The target is TVNIR_2616, a UPF0102 family protein from Gammaproteobacteria. The site considered here spans several strands, their neighboring loops and one side of a helix, and it mixes charged and hydrophobic side chains.

Target sequence: MVLPALRGQAAEREAERFLERQGLGIVARNYRRPFGEIDLIAREGGVLVFVEVRKRSHRGFADGAESIDRRKCQRLRRTAAAYLQQTRWQGPVRFDVLVLDAGNRIEWLQDAIQEESW

Starting antibody Fv: VH: EVQLVESGAEVKKPGASVKVSCKASGYTLTSDQSHWVRQAPGQRLEWMGWINMYFGNTKYSQKFQDRVTITRDTSASTAYMELSSLRSEDTAIYYCARLPGGIYDIDSTPKIQALQYWGQGTLVTVSS VL: QSALTQPASVSGSPGQSITISCTGTSSEDLNLDYVSWFQQHPGKAPKLMLYDVSKRPSGVSSRFSGSKSGNTASLTISGLQAEDEADYYCSSKSPLQYFVFGGGTKLTVL

Here is the predicted structure of the unmutated complex.
Amino acid sequence: MVLPALRGQAAEREAERFLERQGLGIVARNYRRPFGEIDLIAREGGVLVFVEVRKRSHRGFADGAESIDRRKCQRLRRTAAAYLQQTRWQGPVRFDVLVLDAGNRIEWLQDAIQEESW
Amino acid sequence: EVQLVESGAEVKKPGASVKVSCKASGYTLTSDQSHWVRQAPGQRLEWMGWINMYFGNTKYSQKFQDRVTITRDTSASTAYMELSSLRSEDTAIYYCARLPGGIYDIDSTPKIQALQYWGQGTLVTVSS
Amino acid sequence: QSALTQPASVSGSPGQSITISCTGTSSEDLNLDYVSWFQQHPGKAPKLMLYDVSKRPSGVSSRFSGSKSGNTASLTISGLQAEDEADYYCSSKSPLQYFVFGGGTKLTVL
């Protein structure tokens, strides 16, 4: 029996493997701050990629792709800003979403979260 | 079979706007990116921008960012491209194209990250 | 100018092989691992022939192959046929998801 937290980490490992096969380099995992968390941080060339890993709900694709609400986006953005400050990253960034389905399937939504401001 | 059908040809005067639609039929995923590419007579293909059909976020070419607006209606599987402040040099065929967002096996190696499906093109003529 | 440079034209005879190049001029802005190639016959929409440098969509002849070396991607068409006469475009994207097309190459089959 797999606990919910362990299944979440399994999904993140599968997402990581997928991104590496697509040629991205993973630079951080589970970066946490008091105000939020980023599941994976990767690089594609000179761009830093913040990755949200989602599991699709049982009710289908449309529900699994349910919008990341405004508060979640704000927390992601704040947490990303903290990482940029910590690492002194000066290059461009983007946010991706990976949606994992039952049966070891994945959807990759590149640049899926608009960068409003930093 | 996935088909993209664009709205009919348009004739516009300088300074006007045009809005081209692109409806998908057949099997498509709502996570697709809908792209717009134009081609002036005898000229190269020019990428204009894309919209994510589900999230609605956009990316625009720097050349067009001040005049182009791309929108979508997910329930109708339709994307729209509006180009404002038209000039004669905007006379072109405007194509929609889809970059599929399909569901893939995590271990699968074939993953199409390219403009696989194209509309028939919409001729927009801008003349005084 | 385009960030992807292609020759304006190439020609070959039926049965020969030809190669069309696509060279990045602002290489730091584009990821040539995502190079796609499109065939466009007059009056028709472009058709995807190759993606990710060398991968073929279902239904595209194995006569079409692709490669990359350094900052140059190449499309090779073997066993040229009359129907291969068309314009060919390379395309790529930046990691920030801006897309670009090369200037196009007119292939003439003599």
């Amino acid at each position: 029996m797999v606990l919910p937290a362990l299944r979440g980490q399994a999904a993140e490992r599968e997402a990581e493997r997928f991104l590496e096969r697509q040629g991205l380099g993973i630079v951080a995992r589970n970066y946490r701050r008091p105000f939020g968390e980023i599941d994976l941080i990767a690089r594609e060339g000179g761009v830093l990629v913040f990755v949200e890993v989602r599991k699709r709900s049982h009710r289908g694709f449309a529900d699994g792709a349910e919008s990341i609400d405004r508060r979640k986006c704000q927390r992601l953005r704040r947490t990303a800003a903290a990482y940029l400050q910590q690492t002194r990253w000066q290059g461009p960034v983007r946010f991706d979403v990976l949606v994992l389905d039952a049966g070891n399937r994945i959807e990759w939504l590149q640049d899926a979260i608009q960068e409003e401001s930093w | 079979e996935v088909q993209l059908v664009e709205s009919g040809a348009e004739v516009k005067k300088p300074g006007a706007s045009v809005k081209v639609s692109c409806k998908a039929s057949g099997y498509t995923l709502t996570s697709d990116q809908s792209h717009w590419v134009r081609q002036a007579p005898g000229q190269r293909l020019e990428w204009m921008g894309w919209i994510n059909m589900y999230f609605g976020n956009t990316k625009y070419s720097q050349k067009f960012q001040d005049r182009v607006t791309i929108t979508r209606d997910t329930s109708a599987s339709t994307a729209y491209m509006e180009l404002s402040s038209l000039r004669s040099e905007d006379t072109a065929i405007y194509y929609c194209a889809r970059l599929p967002g399909g569901i893939y096996d995590i271990d699968s190696t074939p993953k199409i990250q390219a403009l696989q499906y194209w509309g028939q093109g919409t001729l927009v003529t801008v003349s005084s | 100018q385009s960030a992807l440079t292609q020759p304006a034209s190439v020609s070959g005879s039926p049965g020969q092989s030809i190669t069309i190049s696509c060279t990045g001029t602002s290489s730091e802005d584009l990821n040539l691992d995502y190079v796609s190639w499109f065939q466009q016959h007059p009056g028709k929409a472009p058709k995807l022939m190759l993606y990710d440098v060398s991968k073929r969509p279902s239904g595209v002849s194995s006569r079409f192959s692709g490669s990359k070396s350094g900052n140059t991607a190449s499309l090779t068409i073997s066993g040229l046929q009359a129907e291969d006469e068309a314009d060919y475009y390379c395309s790529s994207k930046s990691p920030l998801q801006y897309f670009v097309f090369g200037g196009g190459t007119k292939l003439t089959v003599l």

Antibody residues are marked HC (heavy chain) or LC (light chain) and numbered sequentially along each chain; unmarked residues belong to the target. All structures and outcomes here are computed predictions, not laboratory measurements. Each variant is compared with the template, the best design so far, and its mutations are kept only if it scores higher.

## Variant 1: HC Asp105

HC Asp105→Phe scores below the template. This CDR-H3 aspartate only grazes target Asn104 and Arg105, and the phenylalanine variant cannot be placed reliably. Losing a negative charge near an arginine may be costly, but the contacts do not settle the cause.

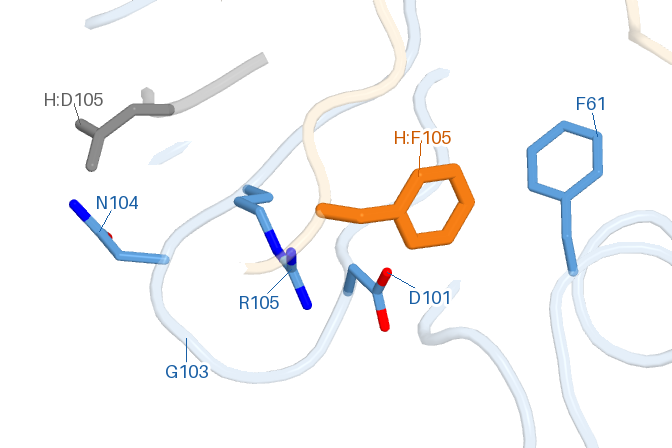
HC Asp105→Phe is overlaid on the template pose near Asn104 and Arg105, with the old side chain gray, the new one orange and target residues blue. Dashes in these pictures mark polar contacts in a single prediction; the discussion ignores those that don't recur across predictions.

## Variant 2: CDR-H1, H3 and L3

HC Ser31→Lys, HC Tyr104→Asn and LC Leu96→Tyr together score far below the template. Before mutation, the serine hydrogen-bonds to Glu107, the tyrosine pairs its backbone with that of target Ile106, and the leucine rests against Val47 and Pro92. With no dependable pose for the variant, the damage cannot be traced to one mutation.

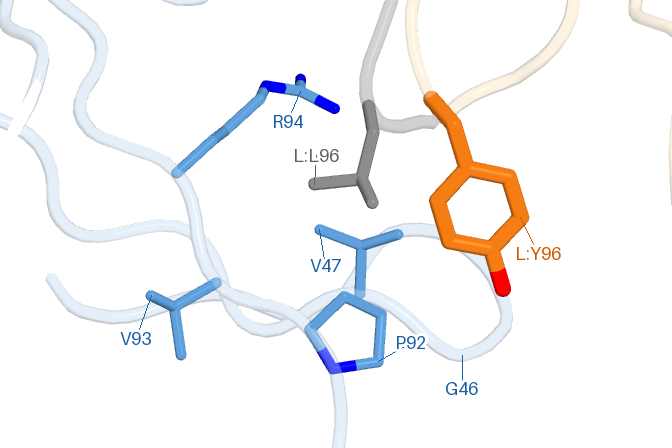
LC Leu96→Tyr is shown beside Val47 and Pro92.

## Variant 3: CDR-H3, L1 and L3

Combining HC Gly101→Asp, LC Tyr34→Phe and LC Pro95→Ile puts the score far below the template's. The new arrangement is uncertain, but the old contacts suggest hazards. Aspartate brings a like charge near Glu107, phenylalanine lacks the hydroxyl for tyrosine's hydrogen bond to Glu44, and isoleucine replaces a rigid ring seated against Glu44 and Val47.

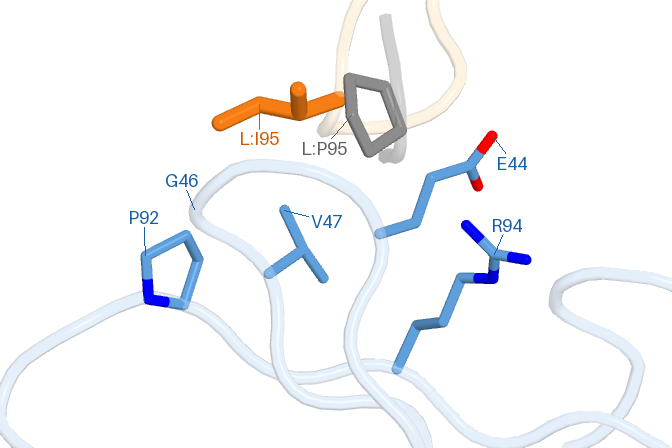
LC Pro95→Ile is overlaid on the template pose near Glu44, Val47 and Arg94.

## Variant 4: CDR-H3

The variant carrying HC Gly101→Arg, HC Tyr104→Lys and HC Asp105→Ser scores far below the template. These mutations make the loop considerably more positive where it runs past target Arg105. Repulsion is plausible, although no trustworthy structure supports that inference.

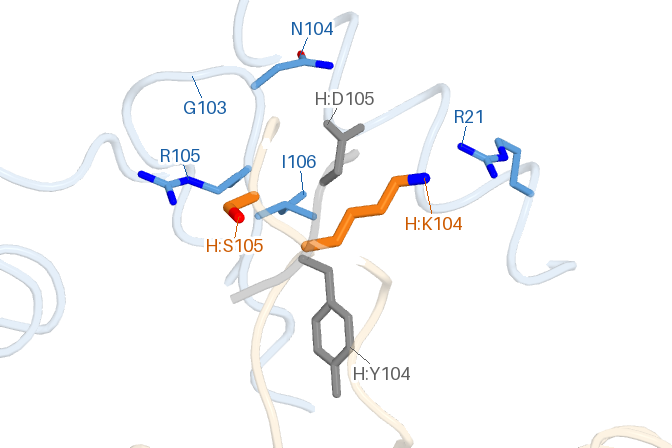
HC Tyr104→Lys and HC Asp105→Ser are overlaid on the template pose near target Arg105 and Ile106.

## Variant 5: CDR-H3 and L3

HC Gly102→Asp with LC Pro95→His scores far below the template. The glycine lies close to target Ile106 and Glu107, where an acidic side chain might be crowded or repelled. Histidine may also fit poorly in proline's place against Glu44 and Val47. The variant's pose is too uncertain to distinguish these possibilities.

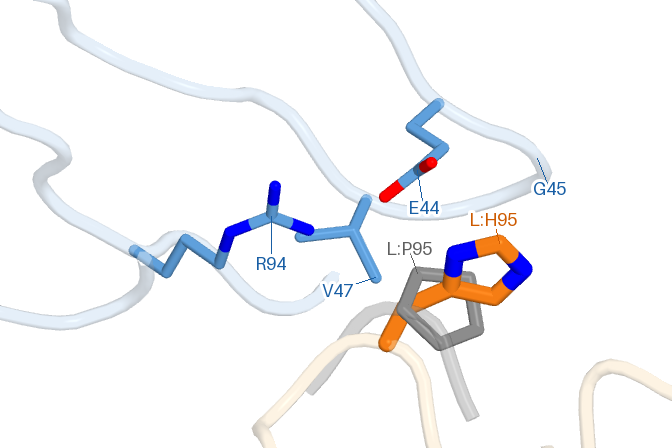
LC Pro95→His appears with Glu44, Val47 and Arg94.

## Variant 6: LC Leu32

LC Leu32→Tyr scores above the template and is carried forward. Neither side chain at this CDR-L1 position keeps a steady hold on the target. Elsewhere, however, HC Thr30 gains a hydrogen bond to Glu107, HC Ser31 meets Leu109, and the HC Lys111 backbone bonds to Gln22. The benefit therefore seems indirect, perhaps a shift in how the antibody sits.

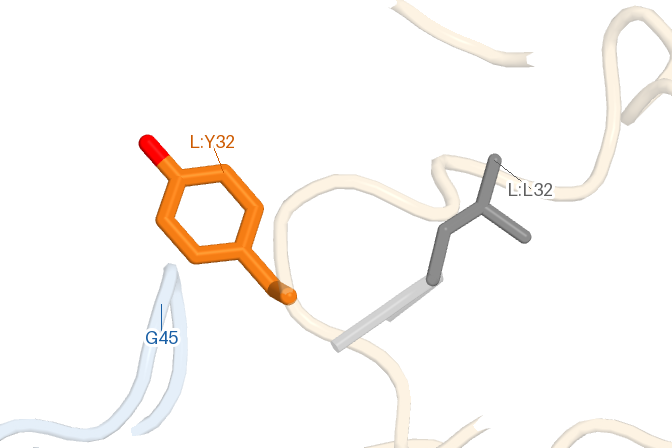
LC Leu32→Tyr is shown near Gly45, with the earlier antibody overlaid on the new pose.

## Variant 7: LC Pro95

With LC Pro95→Leu, the score falls below the template's. Leucine preserves the packing against Glu44 and Val47 and the backbone hydrogen bond to Arg94. The losses arise in CDR-H3: HC Ile106 leaves Leu100, HC Asp107 loses its salt bridge to Arg17, and HC Lys111 releases Gln22. Proline restricts backbone rotation, so it may help orient the whole interface.

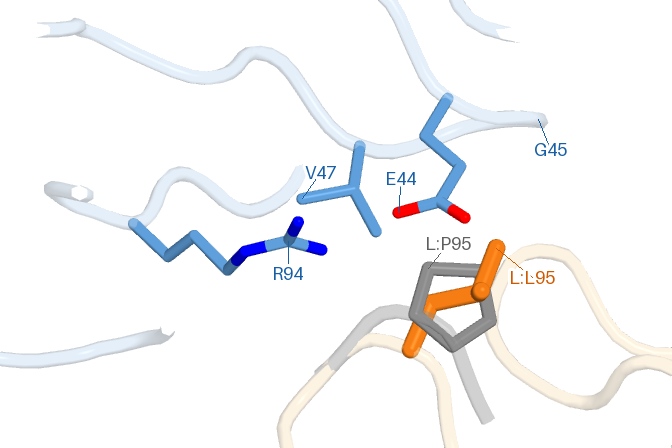
LC Pro95→Leu is drawn with Glu44, Val47 and Arg94.

## Variant 8: CDR-H1 and H2

HC Thr30→Ile, HC Thr58→Ile and HC Lys59→Leu score about level with the template, which stays. HC Ile30 trades a hydrogen bond to Glu107 for packing against that residue and Ala62, while the HC Ile58 backbone bonds to Gln114. The lysine's salt bridge to Asp111 disappears. Gains and losses appear to cancel.

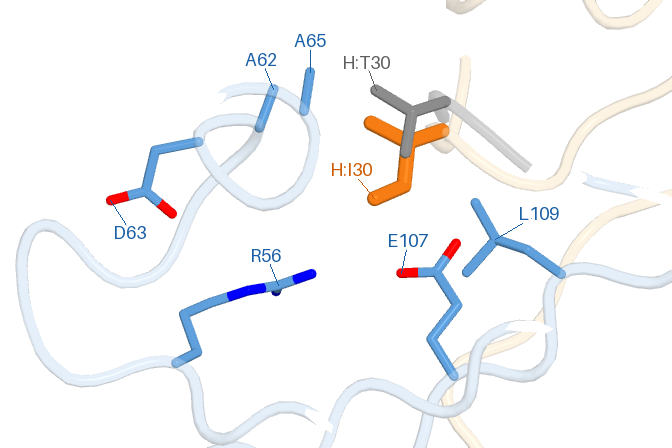
HC Thr30→Ile is shown near Ala62 and Glu107.

## Variant 9: CDR-H3 and L1

Pairing HC Tyr104→Phe with LC Tyr34→Ile gives a score below the template's. Phenylalanine keeps the backbone bond to target Ile106 and adds contact with Phe18. Isoleucine cannot reproduce the hydrogen bond from LC Tyr34 to Glu44, and HC Asp107 loses its salt bridge to Arg17. These polar losses may outweigh the added packing.

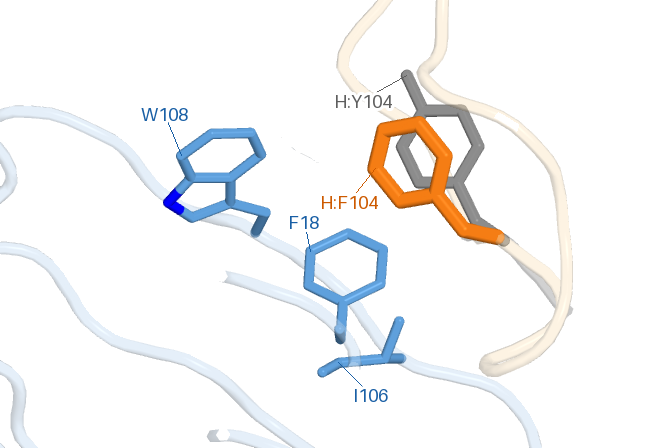
HC Tyr104→Phe appears with target Phe18, Ile106 and Trp108.

## Variant 10: Two prolines

HC Pro110→Gly plus LC Pro95→Leu scores below the template. Glycine gains a backbone hydrogen bond to Gln22, and leucine again keeps its local contacts. However, HC Thr30 parts from Glu107, HC Trp50 from Asp111 and HC Phe55 from Ala65. The leucine is unfavorable alone, and glycine does not rescue it.

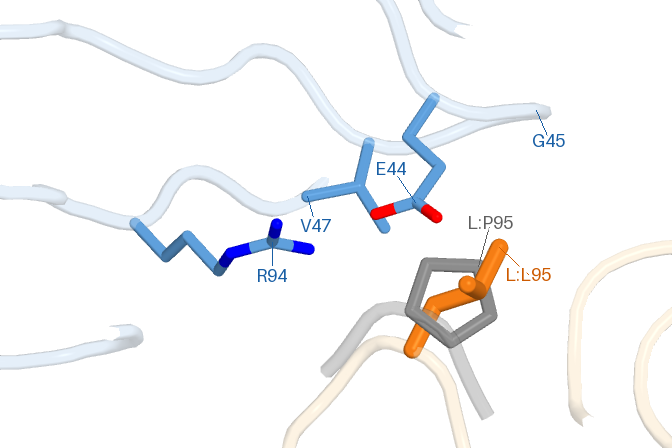
LC Pro95→Leu is shown alongside Glu44, Gly45, Val47 and Arg94.

## Variant 11: CDR-H2

HC Gly56→Arg and HC Asn57→Ser together score above the template, and both are retained. Like asparagine, serine hydrogen-bonds to the Asp111 backbone, but it also bonds to the Ala112 backbone and nestles against Ala112 and Gln114. A shorter polar side chain may permit a closer approach to this target loop. Arginine makes no lasting contact, though it could still contribute.

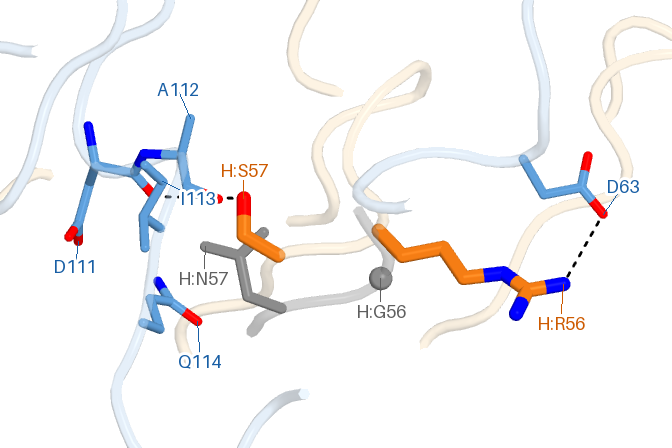
HC Gly56→Arg and HC Asn57→Ser are drawn with Asp111, Ala112 and Gln114.

## Variant 12: CDR-H1, H2 and H3

With HC Leu29→Ser, HC Asn52→Tyr and HC Tyr104→Val, the design scores above the template and replaces it. Where asparagine merely brushes Leu109, HC Tyr52 lies across Leu109, Gln110 and Ala112 and hydrogen-bonds to the Gln110 backbone. Valine maintains the backbone pairing with target Ile106 and adds hydrophobic contact with Phe18, while HC Ser29 just reaches Glu107.

HC Ser57 gives up its bond to Asp111 along the way. The new tyrosine, offering both a broad ring and a hydroxyl, is a likely contributor, but the three mutations are not tested separately.

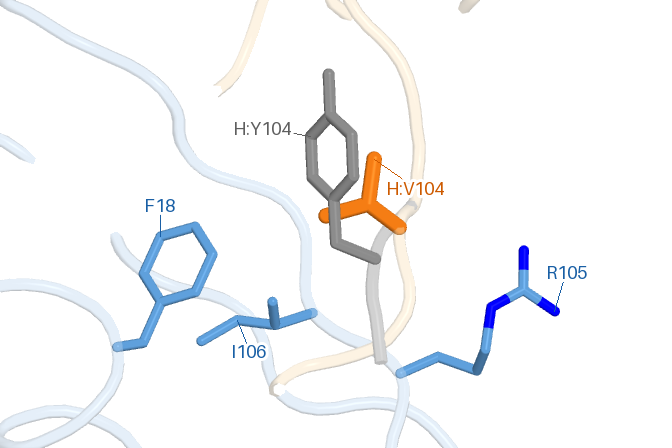
HC Tyr104→Val is shown with target Phe18, Arg105 and Ile106.

## Variant 13: HC Phe55 and LC Lys93

The combination of HC Phe55→Tyr and LC Lys93→Arg scores below the template. Tyrosine retains contact with Ala65 and Leu109, reaches Glu66 and hydrogen-bonds to the Gly64 backbone. Arginine, like lysine, only skims Gln110, while LC Gln97 loses contact with Arg94. These changes do not clearly explain the decline, but they show that an added hydrogen bond guarantees nothing.

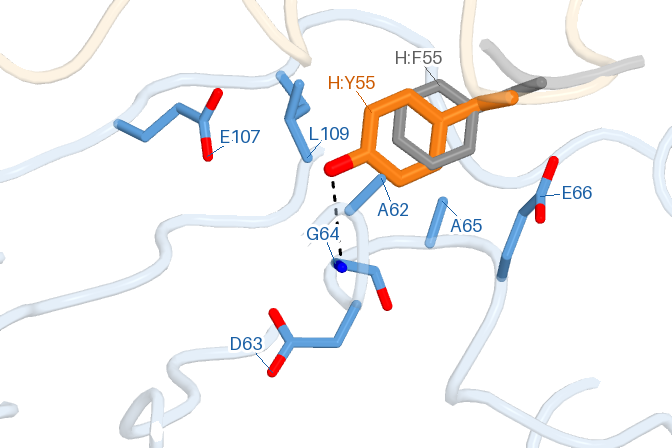
HC Phe55→Tyr appears with Gly64, Ala65, Glu66 and Leu109.

## Variant 14: CDR-H2 and H3

HC Lys59→His and HC Ile106→Pro bring the score below the template's. Histidine replaces the Asp111 salt bridge with hydrogen bonds to Asp111 and Gln114. Proline, which has no amide hydrogen to donate, loses the backbone pairing with target Asn104 as well as the packing against Glu14 and Phe18. Its new backbone bond to Arg21 apparently fails to compensate.

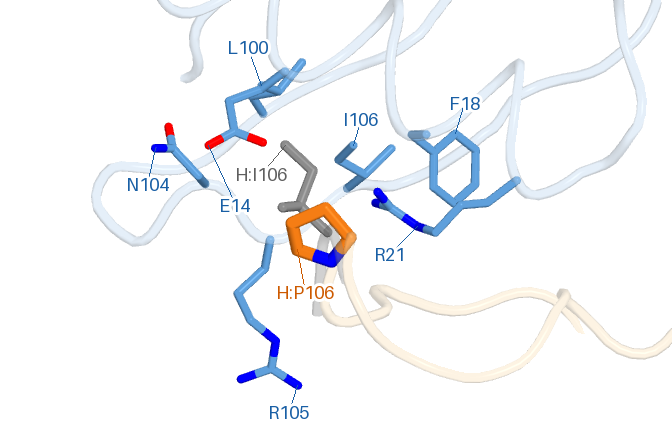
HC Ile106→Pro is drawn with target Glu14, Phe18, Arg21 and Asn104.

## Variant 15: HC Tyr52 and LC Pro95

HC Tyr52→Val with LC Pro95→Phe scores far below the template. Valine forfeits the tyrosine's contacts with Leu109, Gln110 and Ala112, and HC Thr30 loses its bond to Glu107. Phenylalanine keeps proline's contacts and adds Gly45. The result fits an important role for HC Tyr52, although replacing the proline may carry its own cost.

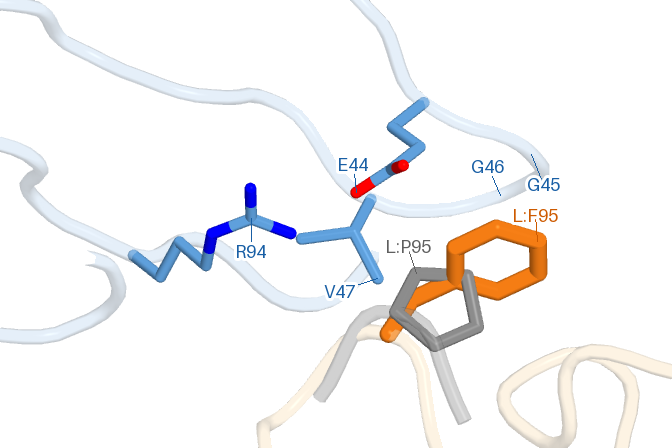
LC Pro95→Phe is shown beside Glu44, Gly45 and Val47.

## Variant 16: HC Ser108 and Pro110

HC Ser108→His and HC Pro110→Lys score roughly even with the template and are not kept. Both original residues lightly touch Arg21 and Gln22; lysine does likewise, while histidine makes no stable contact. Despite gains elsewhere, including a backbone bond from HC Thr109 to Gln22, these positions seem peripheral.

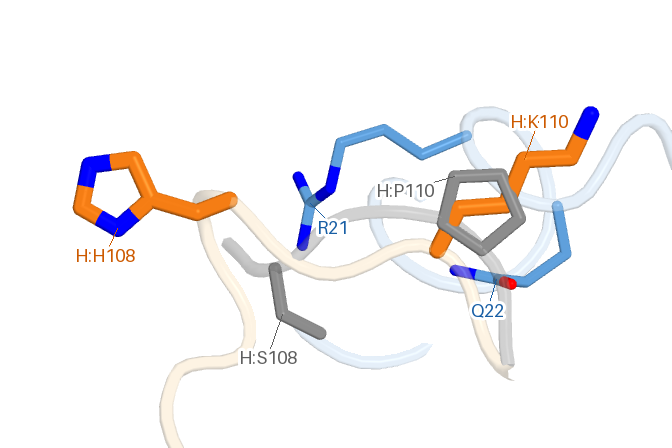
HC Ser108→His and HC Pro110→Lys appear with Arg21 and Gln22.

## The resulting design

Variant 12 is the best overall, scoring far above the start with a confidently predicted interface. It carries LC Leu32→Tyr, HC Leu29→Ser, HC Asn52→Tyr, HC Gly56→Arg, HC Asn57→Ser and HC Tyr104→Val.

Final sequence: VH: EVQLVESGAEVKKPGASVKVSCKASGYTSTSDQSHWVRQAPGQRLEWMGWIYMYFRSTKYSQKFQDRVTITRDTSASTAYMELSSLRSEDTAIYYCARLPGGIVDIDSTPKIQALQYWGQGTLVTVSS VL: QSALTQPASVSGSPGQSITISCTGTSSEDLNYDYVSWFQQHPGKAPKLMLYDVSKRPSGVSSRFSGSKSGNTASLTISGLQAEDEADYYCSSKSPLQYFVFGGGTKLTVL

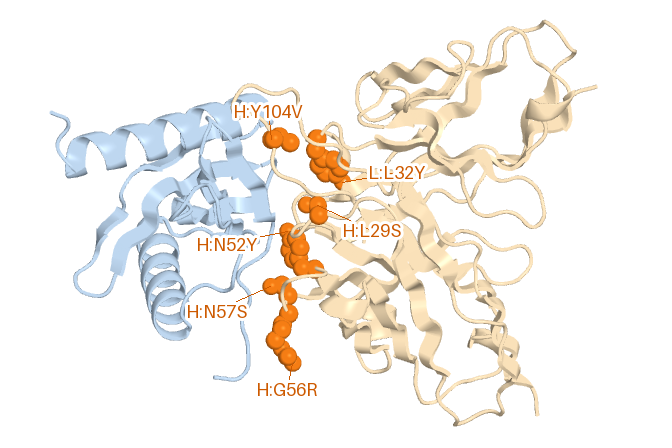
The final complex shows the target in pale blue, the antibody in pale orange and the mutated side chains as orange spheres.

In CDR-H2, the predictions favor aromatic residues at HC Trp50, HC Tyr52 and HC Phe55 along the target segment from Leu109 to Ala112. Beside them belong a small polar residue at HC 57 and probably a positive charge at HC 59, facing Asp111.

In CDR-H3, they favor backbone pairing with target Asn104 and Ile106, hydrophobic side chains at HC 104 and HC 106 against Phe18, and an acidic HC 107 opposite Arg21. Small hydroxyl-bearing residues at HC 30 and HC 31 meet Glu107. On the light chain, the preferred arrangement has LC Pro95 and LC Leu96 covering Val47, with LC Tyr32 apparently helping indirectly.

The clearest changes to avoid are replacing LC Pro95, since every variant that does so scores lower, and putting phenylalanine at HC 105. Combined mutations also argue, less directly, against charged residues at HC 101 or HC 102, proline at HC 106, and removing the tyrosine at HC 52 or LC 34.